The target is the flagellar protein FliT from Pseudomonas.

Target sequence: MSALHQIAHTCHALNEALEARDWVTIGQLDLGCRALVDEALVADQEDATALKANLEALMAVYRQLIDVASDERQSLVAEMSNINQAKQATKVYHLFS

Starting minibinder sequence: MRVDELIRALMILRRGFIEIIDKYLRHLRRTENDPSVSEEEREVIREQIEDLEELREFEREVIGGGDDAFEKYLRKMKRYLEELLRQ

Folding the sequences together gives this model.
Amino acid sequence: MSALHQIAHTCHALNEALEARDWVTIGQLDLGCRALVDEALVADQEDATALKANLEALMAVYRQLIDVASDERQSLVAEMSNINQAKQATKVYHLFS
Amino acid sequence: MRVDELIRALMILRRGFIEIIDKYLRHLRRTENDPSVSEEEREVIREQIEDLEELREFEREVIGGGDDAFEKYLRKMKRYLEELLRQ
């Protein structure tokens, strides 16, 4: 399987892991992606159009992963703020327990 | 903690995204300087370089100004939570 075909496969795997919110698997796939990009760029590519398309697809997937993670982080920050308000109200009871 | 996992994921993904962009930029700049490339092809490559440089800067702006700003945010959040739990 060529490096370009492996990049396309990895895009698919990243999308599947994103749907599952499996951030650990996403991190593992990222390590493999960087090596595949190195391989694809070193190889004598017969089809520059295919290289461009696959790298643009990969970058678009990365953009989506970052957007989803950023949105989830913002939601968790809001949730933490609500928890802080509740914990601040019960802080005195915790000290006496 | 879920927050820690997401912050780590963002750090990994930002680093990976920038690395992939930088690898492709290096390739495009090398190809742009290849004397066998036509001027028509060279113009297309320049446009791709501009698009990627813009994408790189957009990522920096959206996520809060680079690795230093993100690390300061993580440090501040950790200290804030430790203070609240201590009181």
């Amino acid at each position: 399987m060529s490096a370009l075909h492996q990049i396309a496969h990895t895009c698919h795997a990243l999308n599947e892991a994103l749907e599952a919110r499996d951030w650990v698997t996403i991190g593992q796939l990222d390590l493999g992606c960087r090596a595949l990009v190195d391989e694809a760029l070193v190889a004598d590519q017969e089809d520059a159009t295919a290289l461009k398309a696959n790298l643009e697809a990969l970058m678009a997937v990365y953009r989506q992963l970052i957007d989803v993670a950023s949105d989830e982080r913002q939601s968790l920050v809001a949730e933490m703020s609500n928890i802080n308000q509740a914990k601040q109200a019960t802080k005195v009871y915790h000290l006496f327990s | 903690m879920r927050v820690d996992e997401l912050i780590r994921a963002l750090m990994i993904l930002r680093r990976g995204f920038i690395e992939i962009i930088d690898k492709y930029l290096r390739h495009l700049r090398r190809t742009e300087n290849d004397p066998s490339v036509s001027e028509e092809e060279r113009e297309v490559i320049r446009e791709q370089i501009e698009d990627l440089e813009e994408l790189r800067e957009f990522e920096r702006e959206v996520i809060g100004g680079g690795d230093d700003a993100f690390e300061k945010y993580l440090r501040k959040m950790k200290r804030y939570l430790e203070e609240l739990l201590r009181q």

All structures and binding outcomes here are computed predictions, and none is measured.

## Variant 1: Position 23

What does K23H, in the binder's first helix, do to the starting design, our initial baseline?

Prediction: Affinity decreases sharply. Binder Lys23 lies against target Val37 and Asp38 and forms a salt bridge with the latter, whereas the variant has no reliable pose. Histidine is shorter and mostly uncharged, so it probably cannot sustain that pairing. Lysine stays.

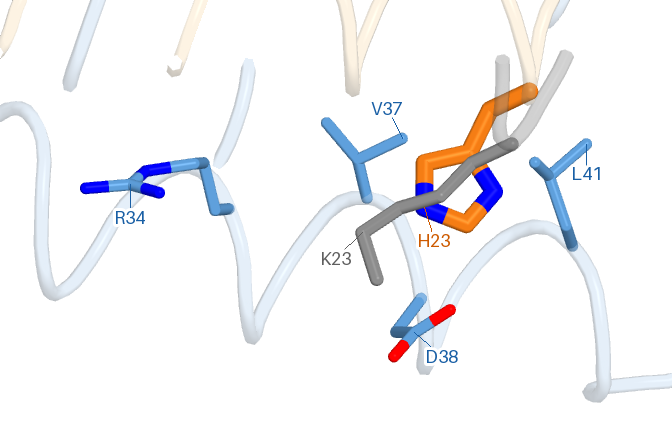
K23H near target Val37 and Asp38, with the old side chain gray, the new one orange and target residues blue. Each close-up shows one of several predicted models, with close polar atoms joined by dashes; some don't hold up in repeat predictions, and the text doesn't count them.

## Variant 2: Positions 24, 52 and 87

How do Y24I, L52E and Q87N fare together?

Prediction: There is a large decrease in affinity. In the baseline, binder Tyr24 touches target Leu55 and Met59, binder Leu52 also meets Met59, and the terminal Gln87 has no lasting contact. The variant cannot be placed with confidence. Removing a ring and adding a charge beside this nonpolar patch could both hurt, but neither is isolated. The baseline stands.

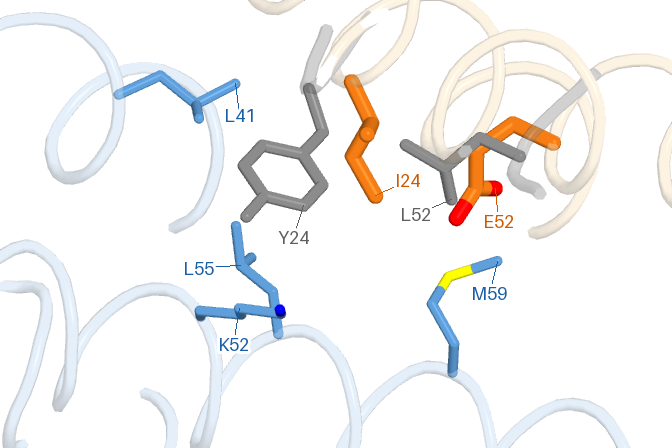
Y24I and L52E beside target Leu55 and Met59.

## Variant 3: Position 9

What follows from A9L, in the first helix?

Prediction: Affinity is essentially unchanged. Both alanine and leucine rest on target Trp23. Elsewhere, small gains accompany a lost contact between binder Ile12 and target Asp30. The site seems to accept extra bulk without rewarding it, and Ala9 is kept.

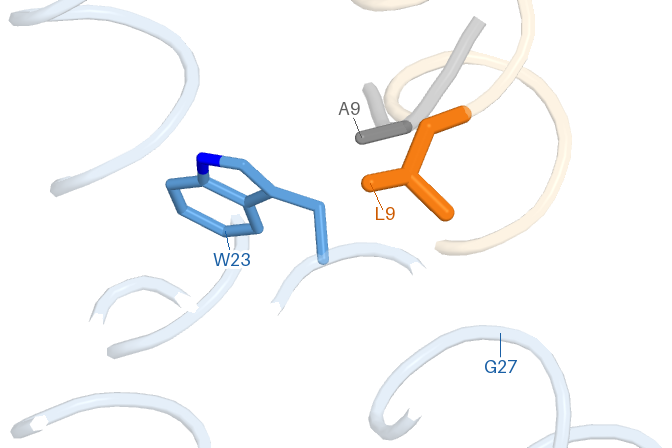
A9L near target Trp23 and Gly27.

## Variant 4: Positions 15, 52 and 59

What happens with R15M, L52F and E59Q?

Prediction: Affinity decreases steeply. Before the changes, binder Arg15 grazes target Arg34, binder Leu52 contacts target Met59, and binder Glu59 just reaches target Arg63 and Ile66. No dependable pose emerges afterward. Added bulk at 52 or lost charge at 59 might contribute, but the cause is unresolved. None of the changes is kept.

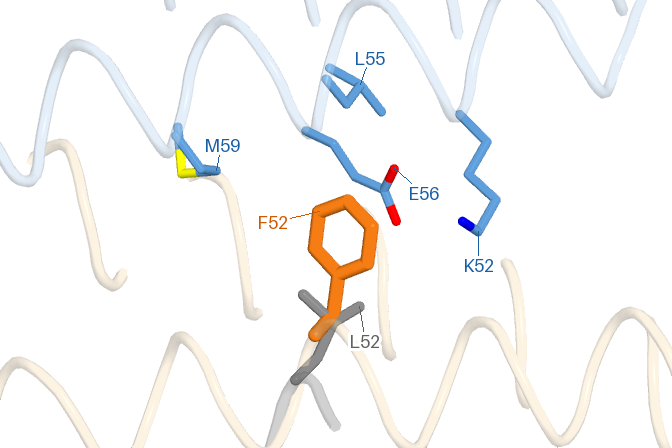
L52F with target Lys52, Leu55, Glu56 and Met59.

## Variant 5: Position 6

How does the design respond to L6A, near the start of the first helix?

Prediction: Affinity increases. Alanine retains leucine's contacts with target Trp23 and Glu72. Binder Glu5 now reaches Trp23 too, Ile7 meets target Arg73, and a backbone hydrogen bond links binder Ile12 to target Arg34. The smaller side chain plausibly lets the helix settle more snugly. This variant becomes the baseline.

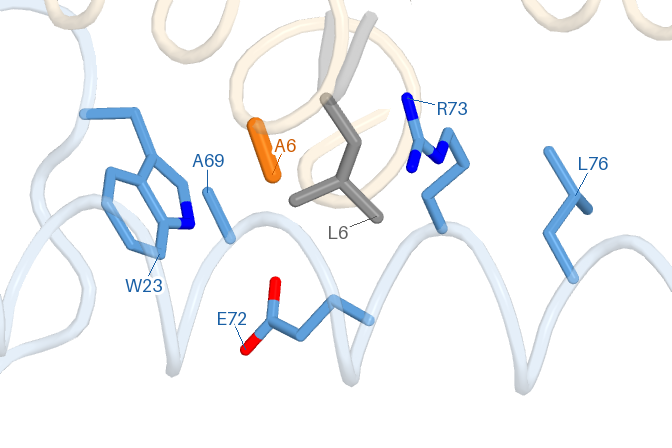
L6A among target Trp23, Ala69, Glu72 and Arg73.

## Variant 6: Positions 7, 44 and 45

What is the effect of I7Y, V44E and I45A?

Prediction: A large decrease in affinity results. Binder Tyr7 loses isoleucine's contact with target Arg73, and binder Leu74 parts from target Arg73 and Val77. Binder Glu44 gains a salt bridge to target Lys52, evidently too little to compensate. Position 45 has no steady target contact either way, though alanine could weaken the binder's own packing. The baseline is retained.

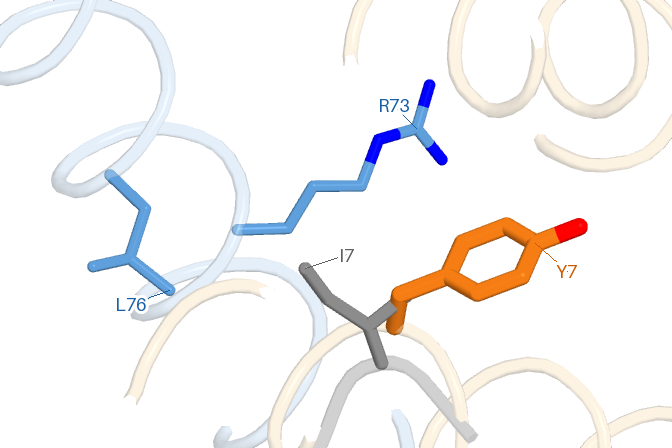
I7Y near target Arg73 and Leu76.

## Variant 7: Positions 14, 52 and 74

Where do R14M, L52Y and L74R lead?

Prediction: Affinity decreases. The pose shifts, and binder Arg74 lacks leucine's contacts with target Arg73 and Val77, perhaps because the two arginines repel. Binder Met14 still touches target Ile66 but gives up a hydrogen bond to Ser70, while binder Tyr52 keeps the contact with target Met59. Contacts with target Met80 and Asn84 are also lost. The changes cannot be judged separately, and all are dropped.

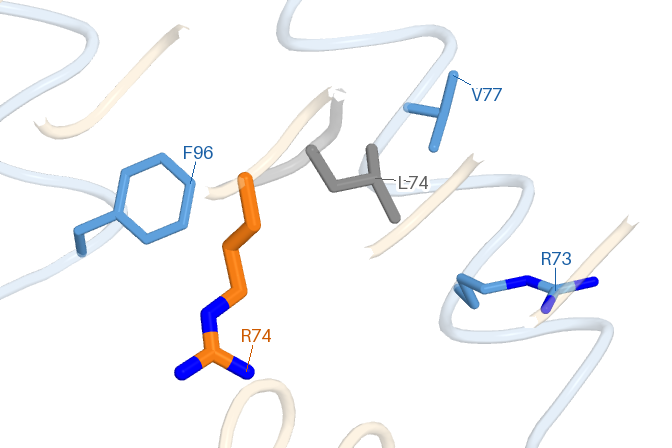
L74R with target Arg73 and Val77.

## Variant 8: Positions 14, 20 and 59

How do R14Q, I20V and E59D compare with the baseline?

Prediction: Affinity decreases greatly. In the baseline, binder Arg14 contacts target Ile66 and Ser70, binder Ile20 sits against target Val37 and Tyr62, and binder Glu59 forms a salt bridge with target Arg63. The variant yields no trustworthy pose. Each replacement is shorter, so lost reach is a possible cause. The baseline holds.

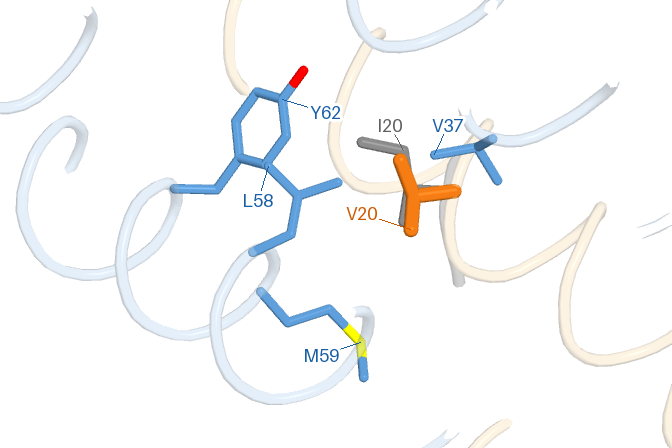
I20V among target Val37, Leu58, Met59 and Tyr62.

## Variant 9: Position 24

What does Y24E do on its own?

Prediction: Affinity decreases sharply. Binder Tyr24 lies against target Leu55, but with glutamate the binder's placement becomes uncertain. A carboxylate is probably a poor substitute for a broad ring on this nonpolar surface. Isoleucine also fared badly here, though alongside other changes. Tyrosine remains.

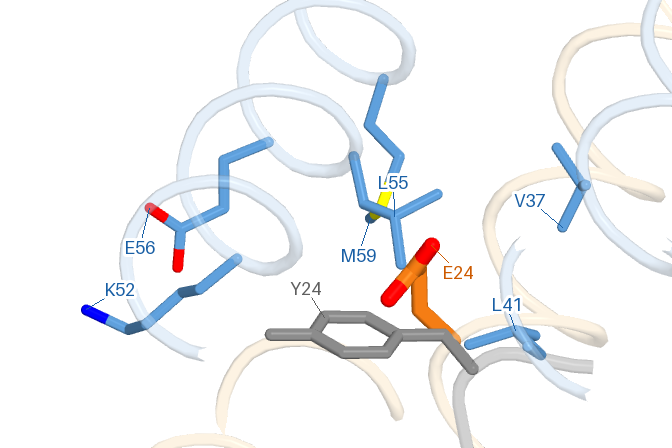
Y24E laid onto the baseline's pose, near target Leu41, Leu55 and Met59.

## Variant 10: Positions 7, 9 and 77

What comes of combining I7Y, A9S and M77Y?

Prediction: The combination decreases affinity. Binder Ser9 still touches target Trp23, and binder Tyr77 still touches target Met80. As in variant 6, binder Tyr7 loses target Arg73, and binder Leu74 leaves Arg73 and Val77, despite new contacts nearby. The repetition casts suspicion on I7Y without proving it responsible. Nothing is carried forward.

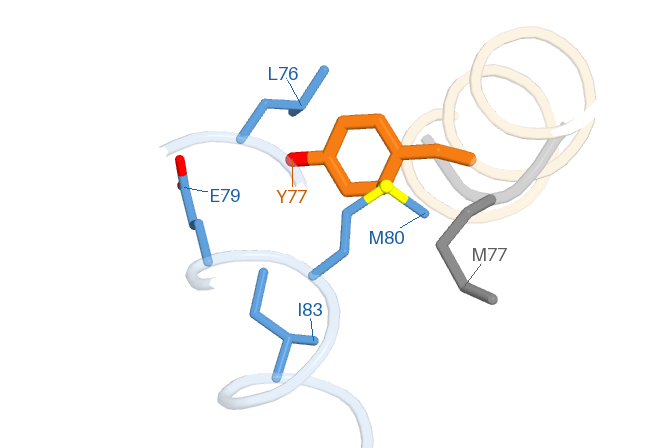
M77Y near target Leu76, Glu79, Met80 and Ile83.

## Variant 11: Position 59

How does E59A, in the second helix, fare?

Prediction: Affinity decreases. Binder Glu59 pairs with target Arg63, whereas alanine makes no persistent contact. Binder Arg14 also slips off target Ile66, and a few contacts form elsewhere. This single change suggests that the salt bridge is useful, so glutamate stays.

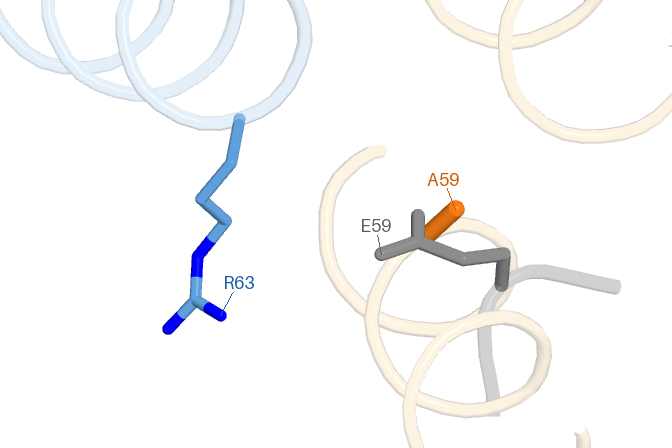
E59A beside target Arg63.

## Variant 12: Positions 6, 14 and 70

What do A6F, R14N and F70E bring?

Prediction: They bring a steep decrease in affinity. Binder Phe6 adds target Leu76 to its partners, but the contacts of binder Glu5 and Ile7 gained with L6A disappear, consistent with a preference for a small residue at 6. Binder Asn14 hardly reaches target Ile66 and lacks the bond to Ser70. Binder Glu70 loses phenylalanine's contact with target Arg73, despite their opposite charges. Any of these could contribute, and the baseline stands.

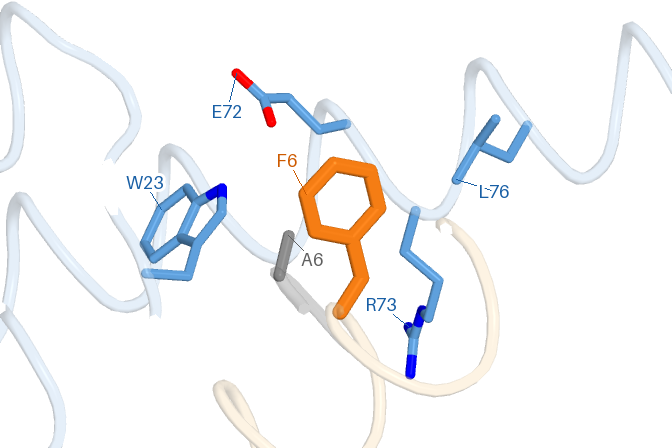
A6F among target Trp23, Glu72, Arg73 and Leu76.

## Variant 13: Positions 10, 59 and 67

What is the outcome of L10N, E59S and D67Q?

Prediction: Affinity decreases by a wide margin. Baseline Leu10 nestles against target Ile66, Ala69 and Arg73, while binder Glu59 and Asp67 form salt bridges with target Arg63 and Arg73, respectively. The variant has no convincing pose. It makes a hydrophobic contact polar and removes both acids, so the causes may be several. The changes are discarded.

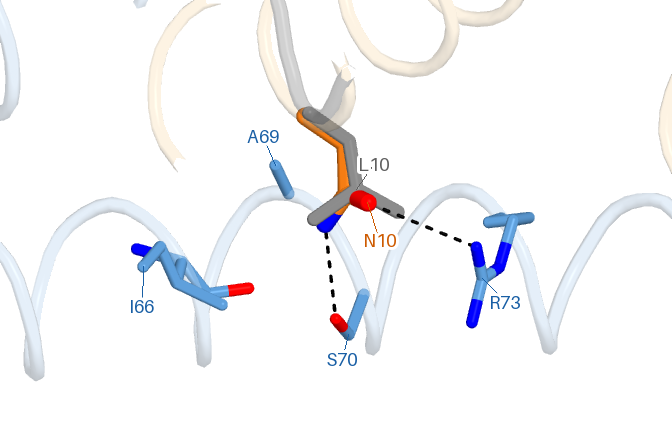
L10N near target Ile66, Ala69, Ser70 and Arg73.

## Variant 14: Positions 3, 12 and 77

How does the design fare with V3A, I12Q and M77N?

Prediction: Affinity increases. Binder Gln12 keeps the backbone hydrogen bond to target Arg34 and adds hydrogen bonds to target Asp30 and the backbone of Gly27. Binder Ala3 only brushes target Leu76, where valine made fuller contact, and binder Asn77 loses methionine's contact with target Met80. An amide suited to its polar surroundings at 12 is a plausible source of the gain, though it is not tested alone. All three changes enter the baseline.

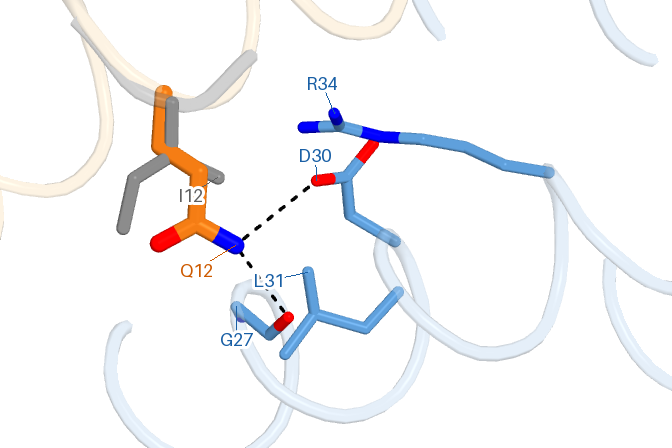
I12Q near target Gly27, Asp30 and Arg34.

## Variant 15: Positions 14, 19 and 86

What results from R14M, E19D and R86H?

Prediction: Here affinity decreases. Binder Asp19 still touches target Arg34 but loses glutamate's salt bridge, probably because it is shorter. Binder Met14 keeps target Ile66 and removes a positive charge near target Arg63 and Arg73, yet that apparent relief brings no net gain. Position 86 has no steady contact before or after. The baseline is kept.

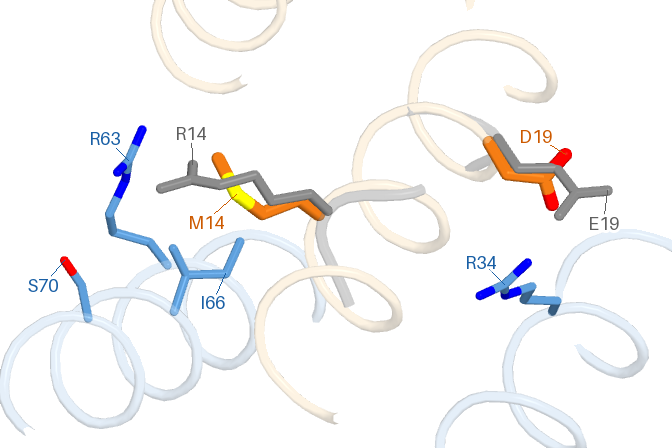
R14M and E19D with target Arg34, Arg63 and Ile66.

## Variant 16: Positions 12, 19 and 58

What happens when Q12E, E19V and F58E are combined?

Prediction: Affinity stays about level. Binder Val19 still touches target Arg34 but cannot form a salt bridge, and binder Glu12 now supplies one. Glu12 also gives up glutamine's bonds to target Gly27 and Asp30 and sits near the latter's negative charge. Binder Glu58 loses phenylalanine's faint contact with target Arg63. Gains and losses may cancel, and the baseline is unchanged.

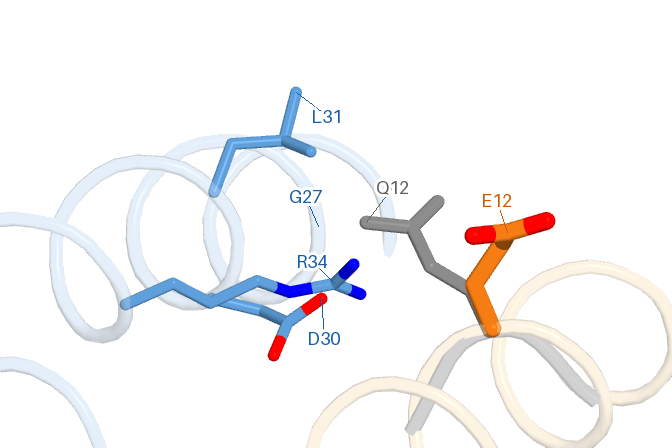
Q12E with target Gly27, Asp30 and Arg34.

## Variant 17: Positions 17, 51 and 80

What do F17L, D51R and Y80L do together?

Prediction: They increase affinity. Binder Leu17 preserves phenylalanine's contacts with target Met59, Tyr62 and Ile66. Binder Leu80 rests on target Met80 and Ile83, where tyrosine only skimmed target Asn84. Position 51 has no steady target contact in either form. Binder Arg2, Ala6 and Leu13 also gain contacts, suggesting a closer fit, though no single change can take the credit. All three are kept.

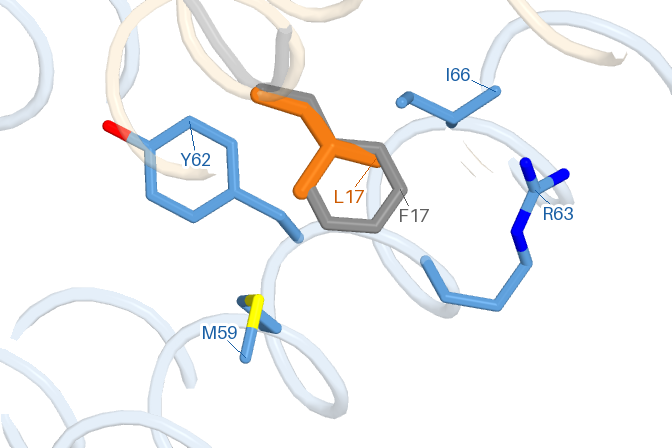
F17L among target Met59, Tyr62 and Ile66.

## What the predictions favor

Variant 17 is the best design, with a confidently modelled interface and a large increase in predicted affinity over the start. It carries V3A, L6A, I12Q, F17L, D51R, M77N and Y80L.

Final sequence: MRADEAIRALMQLRRGLIEIIDKYLRHLRRTENDPSVSEEEREVIREQIERLEELREFEREVIGGGDDAFEKYLRKNKRLLEELLRQ

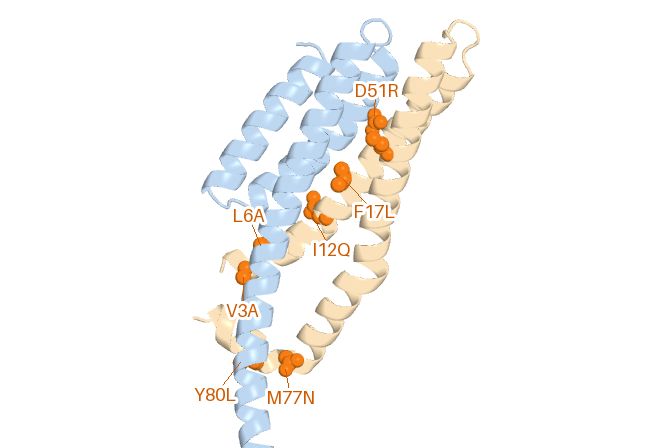
The final complex, with the target pale blue, the binder pale orange and side chains that differ from the start as orange spheres.

The predictions favor a nonpolar stripe along the binder's first helix. Leu10, Leu13, Leu17 and Ile20 cover the target surface around Val37, Met59, Tyr62 and Ile66, and binder Tyr24 meets target Leu55. Beside target Trp23, binder position 6 does better with alanine than leucine, while position 9 accepts either. On the second helix, binder Phe70 lies against target Arg73 and Val77, and binder leucines 74, 80, 81 and 84 gather around target Met80.

Around this core, the favored polar groups match their partners: binder Lys23 with target Asp38, binder Glu59 with target Arg63, and binder Asp67 with target Arg73. Target Arg34 pairs with a binder glutamate at 19, or possibly at 12, where glutamine otherwise bonds to target Gly27 and Asp30.

The clearest changes to avoid, each tested alone, are histidine at binder position 23, glutamate at 24 and alanine at 59. Tyrosine at 7 and replacements of Arg14 or Leu52 also accompany lower predicted affinity, but only in combinations, so those warnings are less certain.